# Side-chain replacements in a minibinder for an XRE family transcriptional regulator

Target, an XRE family transcriptional regulator or one domain of it: MKTAIDERILSLPRYLKKNGKIKRIQEFYDEVGISKQRFNKIKKQDISDINAHFTVEQIHKIGKAYDIDFNWIFGRADAEIKTKSKQ

Starting binder, 84 residues: MSKEEIKDKFAELAGKSMQRVPEEKIKEKIKHWVEIEIIIVDALSRNEKLSKEDLSRIKELYAKISELLTEEEKKEFFELLKKV

Computed backbone of the complex, before any changes:
């Protein structure tokens, strides 16, 4: 079963490309340090009955590389993507 | 309460707590919350109660993140944990 963190991160490559932050999805894989094969394993884990999750290092890199608030990464799906911490 | 609702409510608690983490501790608290959430979703996916080992591990991890939660959020955490 995907965590809420997994679902948030799986949506990011498309979002980043649509908003001009990356030109190709491969840029996301390279920056985060994940293979396409591993990313797809996480995406399809409910079908394959395999528990595959983004690592702590990958999560941390995502927040830093794209200036994403970590509360968004952990929060609900409708939470706002922001670059600033909330008080 | 559905599996997705339980998962989403734990995620909401994690998100709120991460707003309170100083920059130098962010990676550490990511580690604690990620492990808690993985244990919870694994149990939910199997339709099994949390094992004694899983519960012990969650309590150990909770001790490291509880300072980031309000008293009401602490109560909510354990109410949610009962539903797993």
């Amino acid at each position: 079963m995907k965590t809420a963190i997994d679902e948030r991160i799986l949506s990011l490559p498309r979002y980043l490309k649509k908003n001009g932050k990356i030109k190709r999805i491969q840029e996301f894989y390279d920056e985060v340090g994940i293979s396409k094969q591993r990313f797809n394993k996480i995406k399809k884990q409910d079908i394959s009955d395999i528990n595959a999750h983004f690592t702590v290092e990958q999560i941390h890199k995502i927040g830093k590389a794209y200036d994403i608030d970590f509360n968004w990464i952990f929060g609900r799906a409708d939470a706002e993507i922001k670059t600033k911490s909330k008080q | 309460m559905s599996k997705e609702e339980i998962k989403d409510k734990f995620a909401e608690l994690a998100g709120k707590s991460m707003q309170r983490v100083p920059e130098e501790k962010i990676k550490e608290k990511i580690k604690h919350w990620v492990e808690i959430e993985i244990i919870i979703v694994d149990a939910l996916s199997r339709n099994e109660k949390l094992s004694k080992e899983d519960l012990s591990r969650i309590k150990e991890l909770y001790a490291k993140i509880s300072e980031l939660l309000t008293e009401e959020e602490k109560k909510e955490f354990f109410e949610l944990l009962k539903k797993v």

All structures and outcomes here come from computer predictions of the interface, not from measurements.

## 1. G15V and H32Y

Binder Gly15, in helix 1, grazed the target's Asn71 and Phe74, while His32, in helix 2, had no steady partner. The candidate ranked far lower than the starting design and had no reliable placement. Valine may have crowded a tight spot, though the tyrosine could also have been responsible.

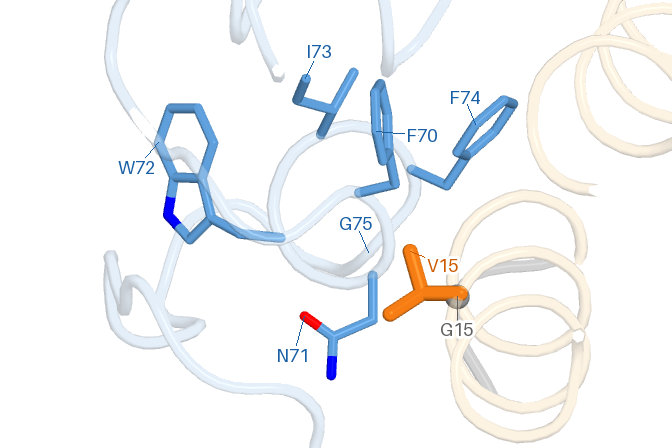
G15V overlaid on the earlier pose beside target Asn71 and Phe74, with the old side chain gray, the new one orange and target residues blue. These views use one predicted model apiece and draw its polar contacts as dashes; only those that persist from model to model count as bonds in the text.

## 2. Q19L

The binder's Gln19, in helix 1, rested against target Asn71. With leucine there, predicted affinity fell. The binder adopted another pose, with Leu19 against target Ile5, so the result may say more about that rearrangement than about leucine's fit at the original site.

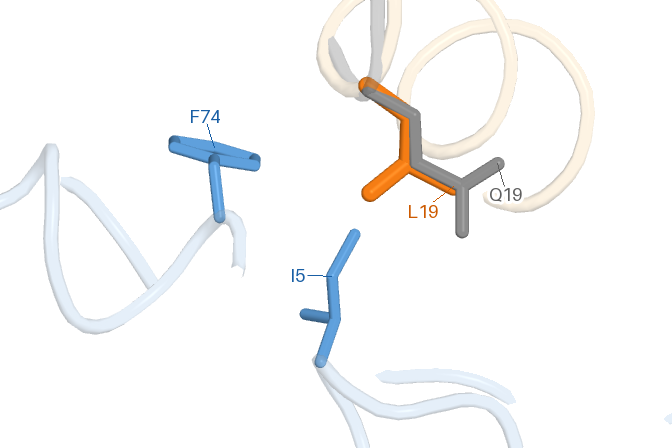
Overlay of Q19L with target Ile5 and Phe74.

## 3. A14W and K27N

Binder Ala14, in helix 1, lay against target Phe74. Lys27, in helix 2, formed a salt bridge with target Glu57 and leaned on His60. This candidate was a poorer predicted binder. In an altered pose, Trp14 met the target's Thr55, Val56, Ile59 and Phe74, while Asn27 only brushed Phe70. Either the added bulk or the lost charge pair could have hurt.

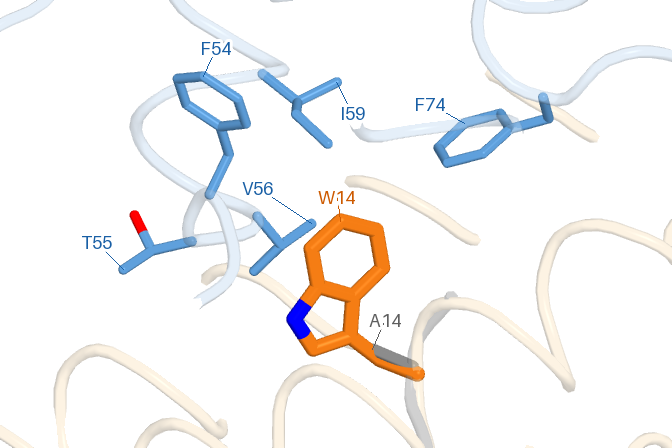
Overlay of A14W with target Thr55, Val56, Ile59 and Phe74.

## 4. K3L

Near the start of helix 1, binder Lys3 just reached target Met1. Leucine left the ranking essentially unchanged and was not kept. Its contact was equally faint, and binder Lys7 lost its packing against Met1. The position was probably too peripheral to reward a hydrophobic residue.

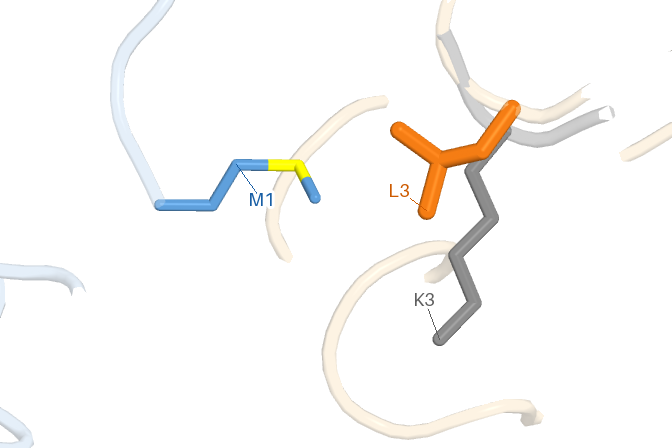
K3L beside target Met1.

## 5. A14S and G15K

These binder neighbors both faced target Phe74, Ala14 firmly and Gly15 lightly. The candidate was predicted to bind far worse, and its position on the target was uncertain. A hydroxyl and a long charged chain may both be poor partners for an aromatic ring, but their effects could not be separated.

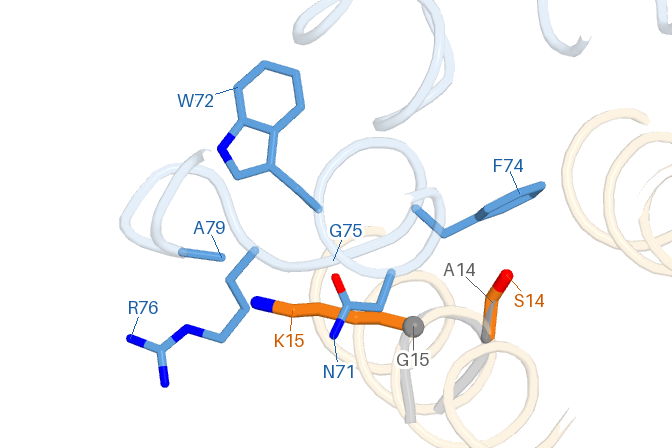
G15K and A14S overlaid on the earlier pose near target Asn71, Phe74 and Arg76.

## 6. E4K and K31Q

Binder Glu4, in helix 1, sat near the like-charged target Glu7, and Lys31, in helix 2, touched target Val56. Predicted affinity rose, making this candidate the current lead. Lys4 found no steady partner, and Gln31 kept the Val56 contact. Relief of repulsion is a plausible reason, as is a neutral side chain beside valine, but neither replacement was tried alone.

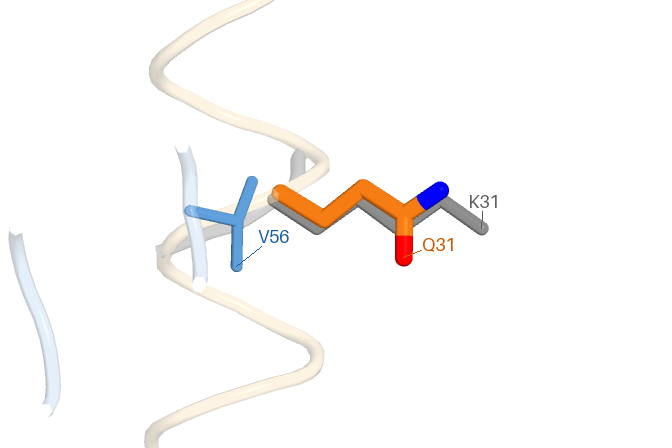
K31Q beside target Val56.

## 7. E37H

In helix 2, binder Glu37 skimmed the target's Thr3, Ala4, Ile5 and Phe74. The histidine candidate ranked lower than the current lead, although His37 settled against Thr3. A rigid ring may have fitted awkwardly, or the negative charge may have been useful.

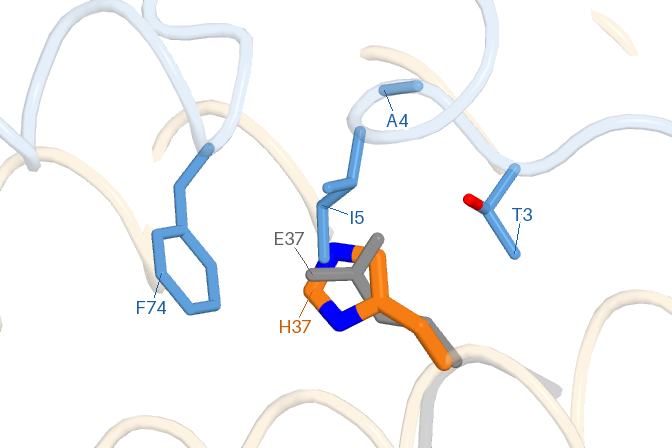
E37H among target Thr3, Ala4, Ile5 and Phe74.

## 8. Q19T

In the current lead, binder Gln19 touched target Asn71 and also hydrogen-bonded to Arg76. Predicted affinity held about level with threonine, and the lead stayed as it was. Thr19 kept the Asn71 contact without the hydrogen bond, suggesting that the bond added little.

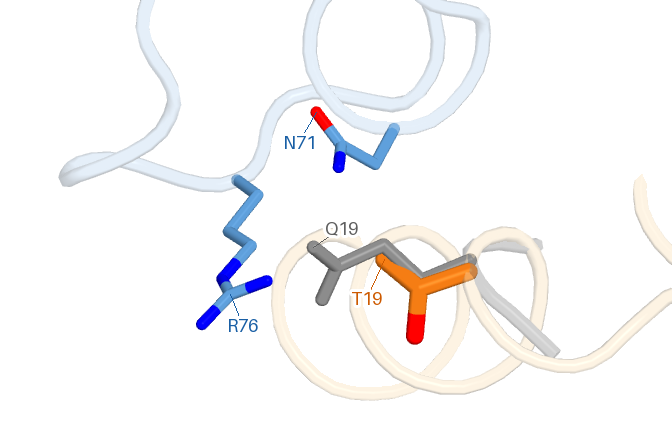
Q19T with target Asn71 and Arg76.

## 9. A14I

This replacement enlarged binder Ala14, which sat against target Phe74. The result was a far poorer predicted binder. Ile14 still met Phe74, and binder Glu37 gained contacts with target Thr3 and the Ala4 backbone. However, binder Met18 lost its packing with target Phe70, as did Glu12 with target Arg76. The branched side chain probably pushed helix 1 out of its close fit.

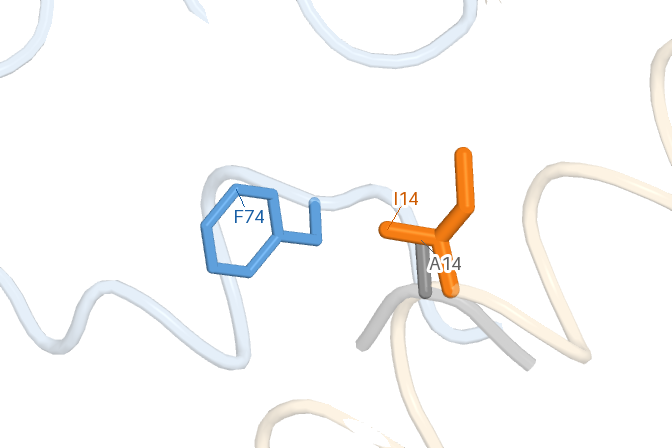
A14I against target Phe74.

## 10. E37D

Binder Glu37, lightly touching target Thr3, Ala4, Ile5 and Phe74, was shortened by one carbon. The candidate ranked higher and became the current lead. Asp37 kept all those faint contacts except Ala4. Elsewhere, binder Glu12 gained a salt bridge with target Arg76, and binder Asp8 no longer sat close to target Glu7. The shorter acid may have let the binder settle with its charges better matched.

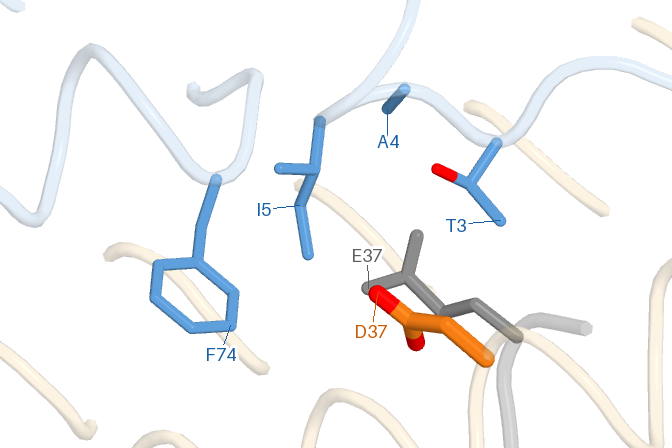
E37D near target Thr3, Ala4, Ile5 and Phe74.

## 11. M18Y

From helix 1, binder Met18 nestled against the target's Phe70 and Phe74. Predicted affinity fell steeply with tyrosine, and no dependable pose emerged. Flexible methionine can mold itself around aromatic rings, which a broad, stiff tyrosine probably could not do here.

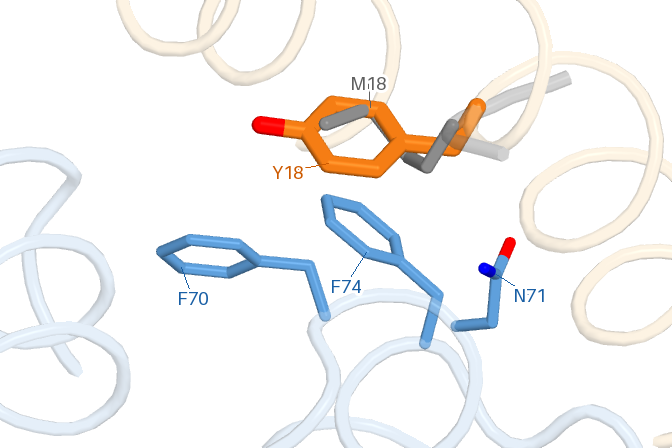
M18Y with target Phe70, Asn71 and Phe74.

## 12. D37G and V41M

Binder Asp37 brushed target Thr3, Ile5 and Phe74, and Val41, one turn along helix 2, lay against target Met1 and Thr3. The candidate ranked far lower and could not be placed reliably. Glycine may have loosened the helix, or methionine may have been too long for the space.

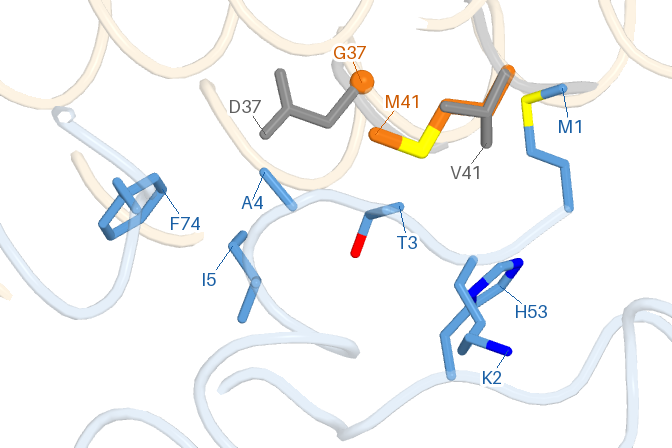
V41M and D37G overlaid on the earlier pose near target Met1, Thr3 and Ile5.

## 13. G15Y

Binder Gly15 now lay just within reach of target Asn71, Phe74 and Arg76. With tyrosine, the design was predicted to bind worse. The pose changed, and Tyr15 met the target's Ile5, His53 and Ile59, hydrogen-bonding to Asp6 and the Phe54 backbone. The original pose probably had no room for the ring, and the new contacts evidently did not compensate.

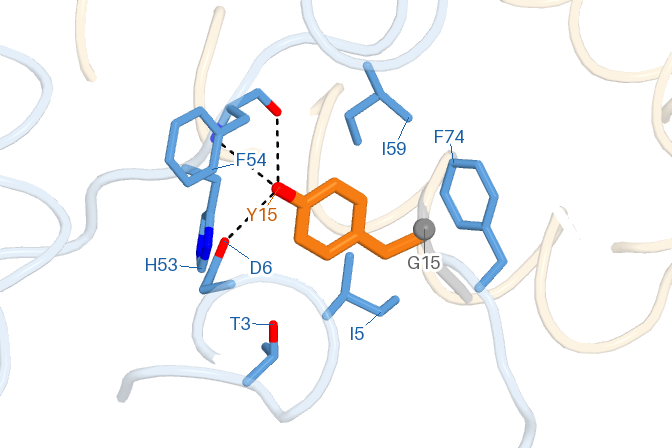
Overlay of G15Y with target Ile5, Asp6, His53, Phe54 and Ile59.

## 14. Q19L and A43S

Binder Gln19 touched target Asn71 and hydrogen-bonded to Arg76, while Ala43, in helix 2, had no steady partner. This candidate was a better predicted binder and took over as the current lead. Leu19 stayed on Asn71 without the hydrogen bond, and Ser43 made no lasting contact. Binder Lys16 and Val34 lost their packing with target Arg76 and Phe74, respectively, so the contacts do not explain the gain. Q19L had ranked lower in the starting design, and the difference could lie in Ser43 or in the replacements kept since.

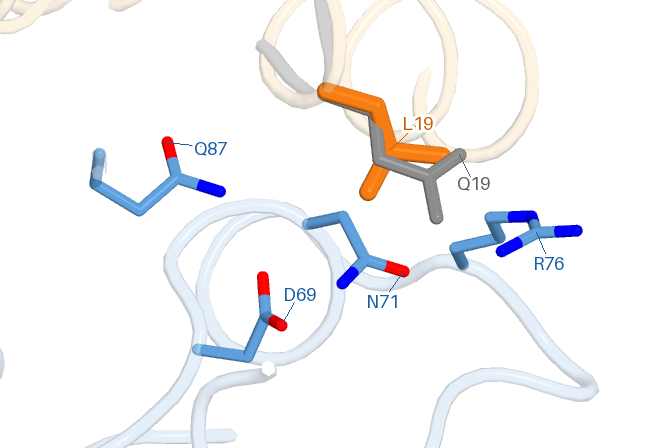
Q19L near target Asp69, Asn71 and Arg76.

## 15. M18I and I26Y

Binder Met18 and, from helix 2, Ile26 both pressed on target Phe70, with Met18 also meeting Phe74. Predicted affinity fell sharply, and the binder's placement became uncertain. Branching at one position or bulk at the other probably spoiled the fit around Phe70.

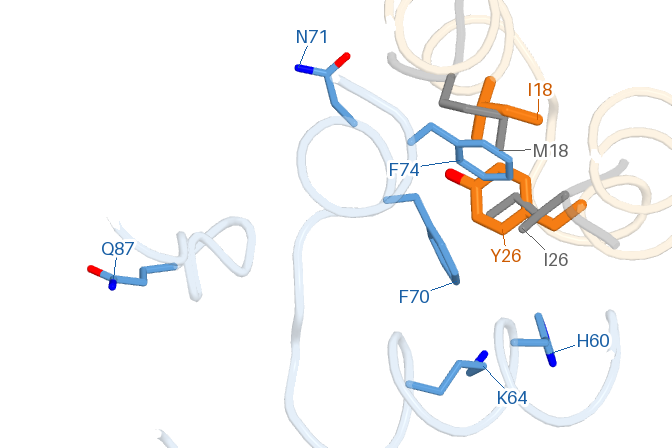
M18I and I26Y around target His60, Phe70 and Phe74.

## 16. G15Q

Glutamine replaced binder Gly15, which skimmed target Asn71, Phe74 and Arg76. The candidate ranked far below the current lead. In a different pose, Gln15 touched target Ile5 and hydrogen-bonded to Thr3, Asp6 and the Phe54 backbone. Like tyrosine, this flexible polar side chain apparently could not fit the original site.

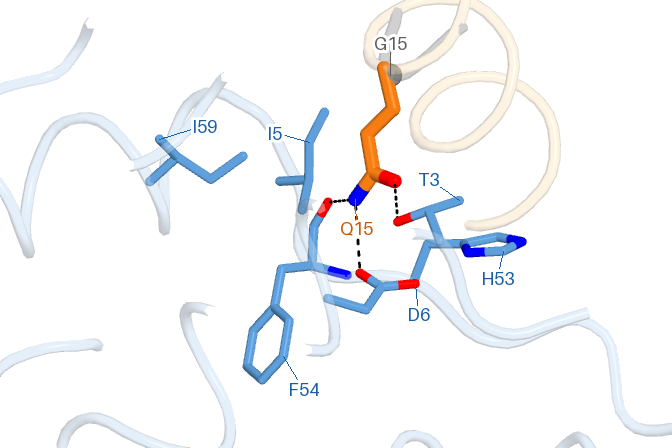
Overlay of G15Q with target Thr3, Ile5, Asp6 and Phe54.

## 17. A14F and G15A

Both binder positions grew: Ala14, against target Phe74, and Gly15, lightly touching target Asn71, Phe74 and Arg76. The candidate was predicted to bind far worse, with no trustworthy pose. Crowding again seems likely, although the phenylalanine leaves open whether alanine alone would fit at position 15.

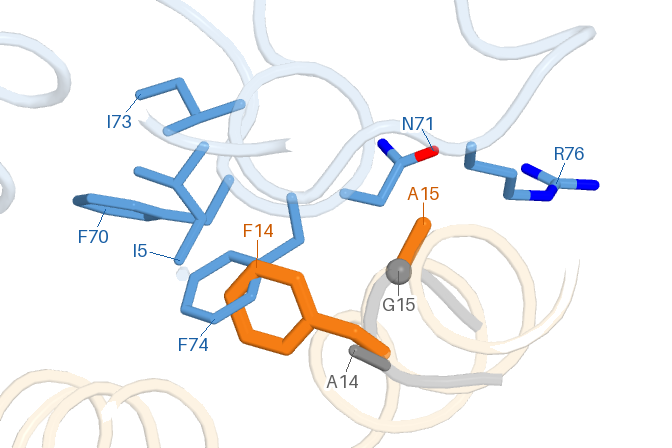
A14F and G15A overlaid on the earlier pose near target Asn71, Phe74 and Arg76.

## What the predictions favor

The best design was candidate 14, carrying E4K, K31Q, E37D, Q19L and A43S. It ranked far higher than the start, and its interface was predicted with confidence.

Final binder: MSKKEIKDKFAELAGKSMLRVPEEKIKEKIQHWVEIDIIIVDSLSRNEKLSKEDLSRIKELYAKISELLTEEEKKEFFELLKKV

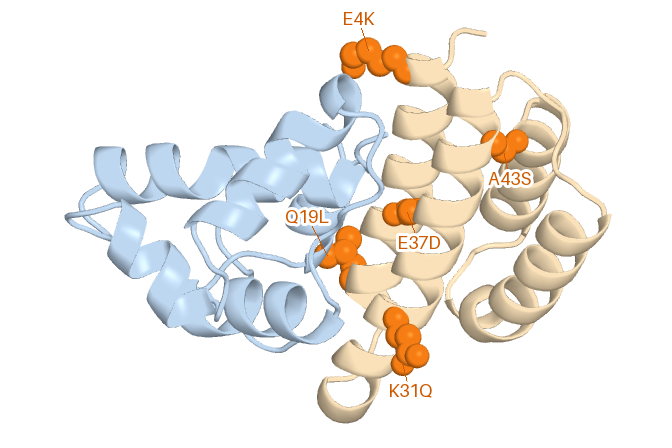
The final complex, with the target pale blue, the binder pale orange and side chains that differ from the start as orange spheres.

The predictions favor a close hydrophobic fit around the target's Phe70 and Phe74, made by binder Ala14, Met18, Ile26, Ile30 and Trp33. Ile30 also reaches target Val56, Ile59 and His60, and binder Val41, Leu44 and Ser45 cover target Met1. Several of these positions were never varied, so their roles rest on the modelled structure.

Around that core, the favored design pairs opposite charges: binder Lys7 with target Glu7, Glu12 with Arg76, Glu23 with Lys64, and Lys27 with Glu57. Binder position 37 did best with a short acid. Lys4 and Gln31 helped as a pair, perhaps by removing an acid near target Glu7. Position 19 accepted glutamine, threonine or leucine against target Asn71, though leucine's result depended on the surrounding sequence.

The main thing to avoid is extra bulk near the two target phenylalanines. Every candidate that altered binder Ala14, Gly15 or Met18 ranked lower, even when it made new contacts. The predictions favor keeping positions 14 and 15 very small and position 18 hydrophobic and flexible.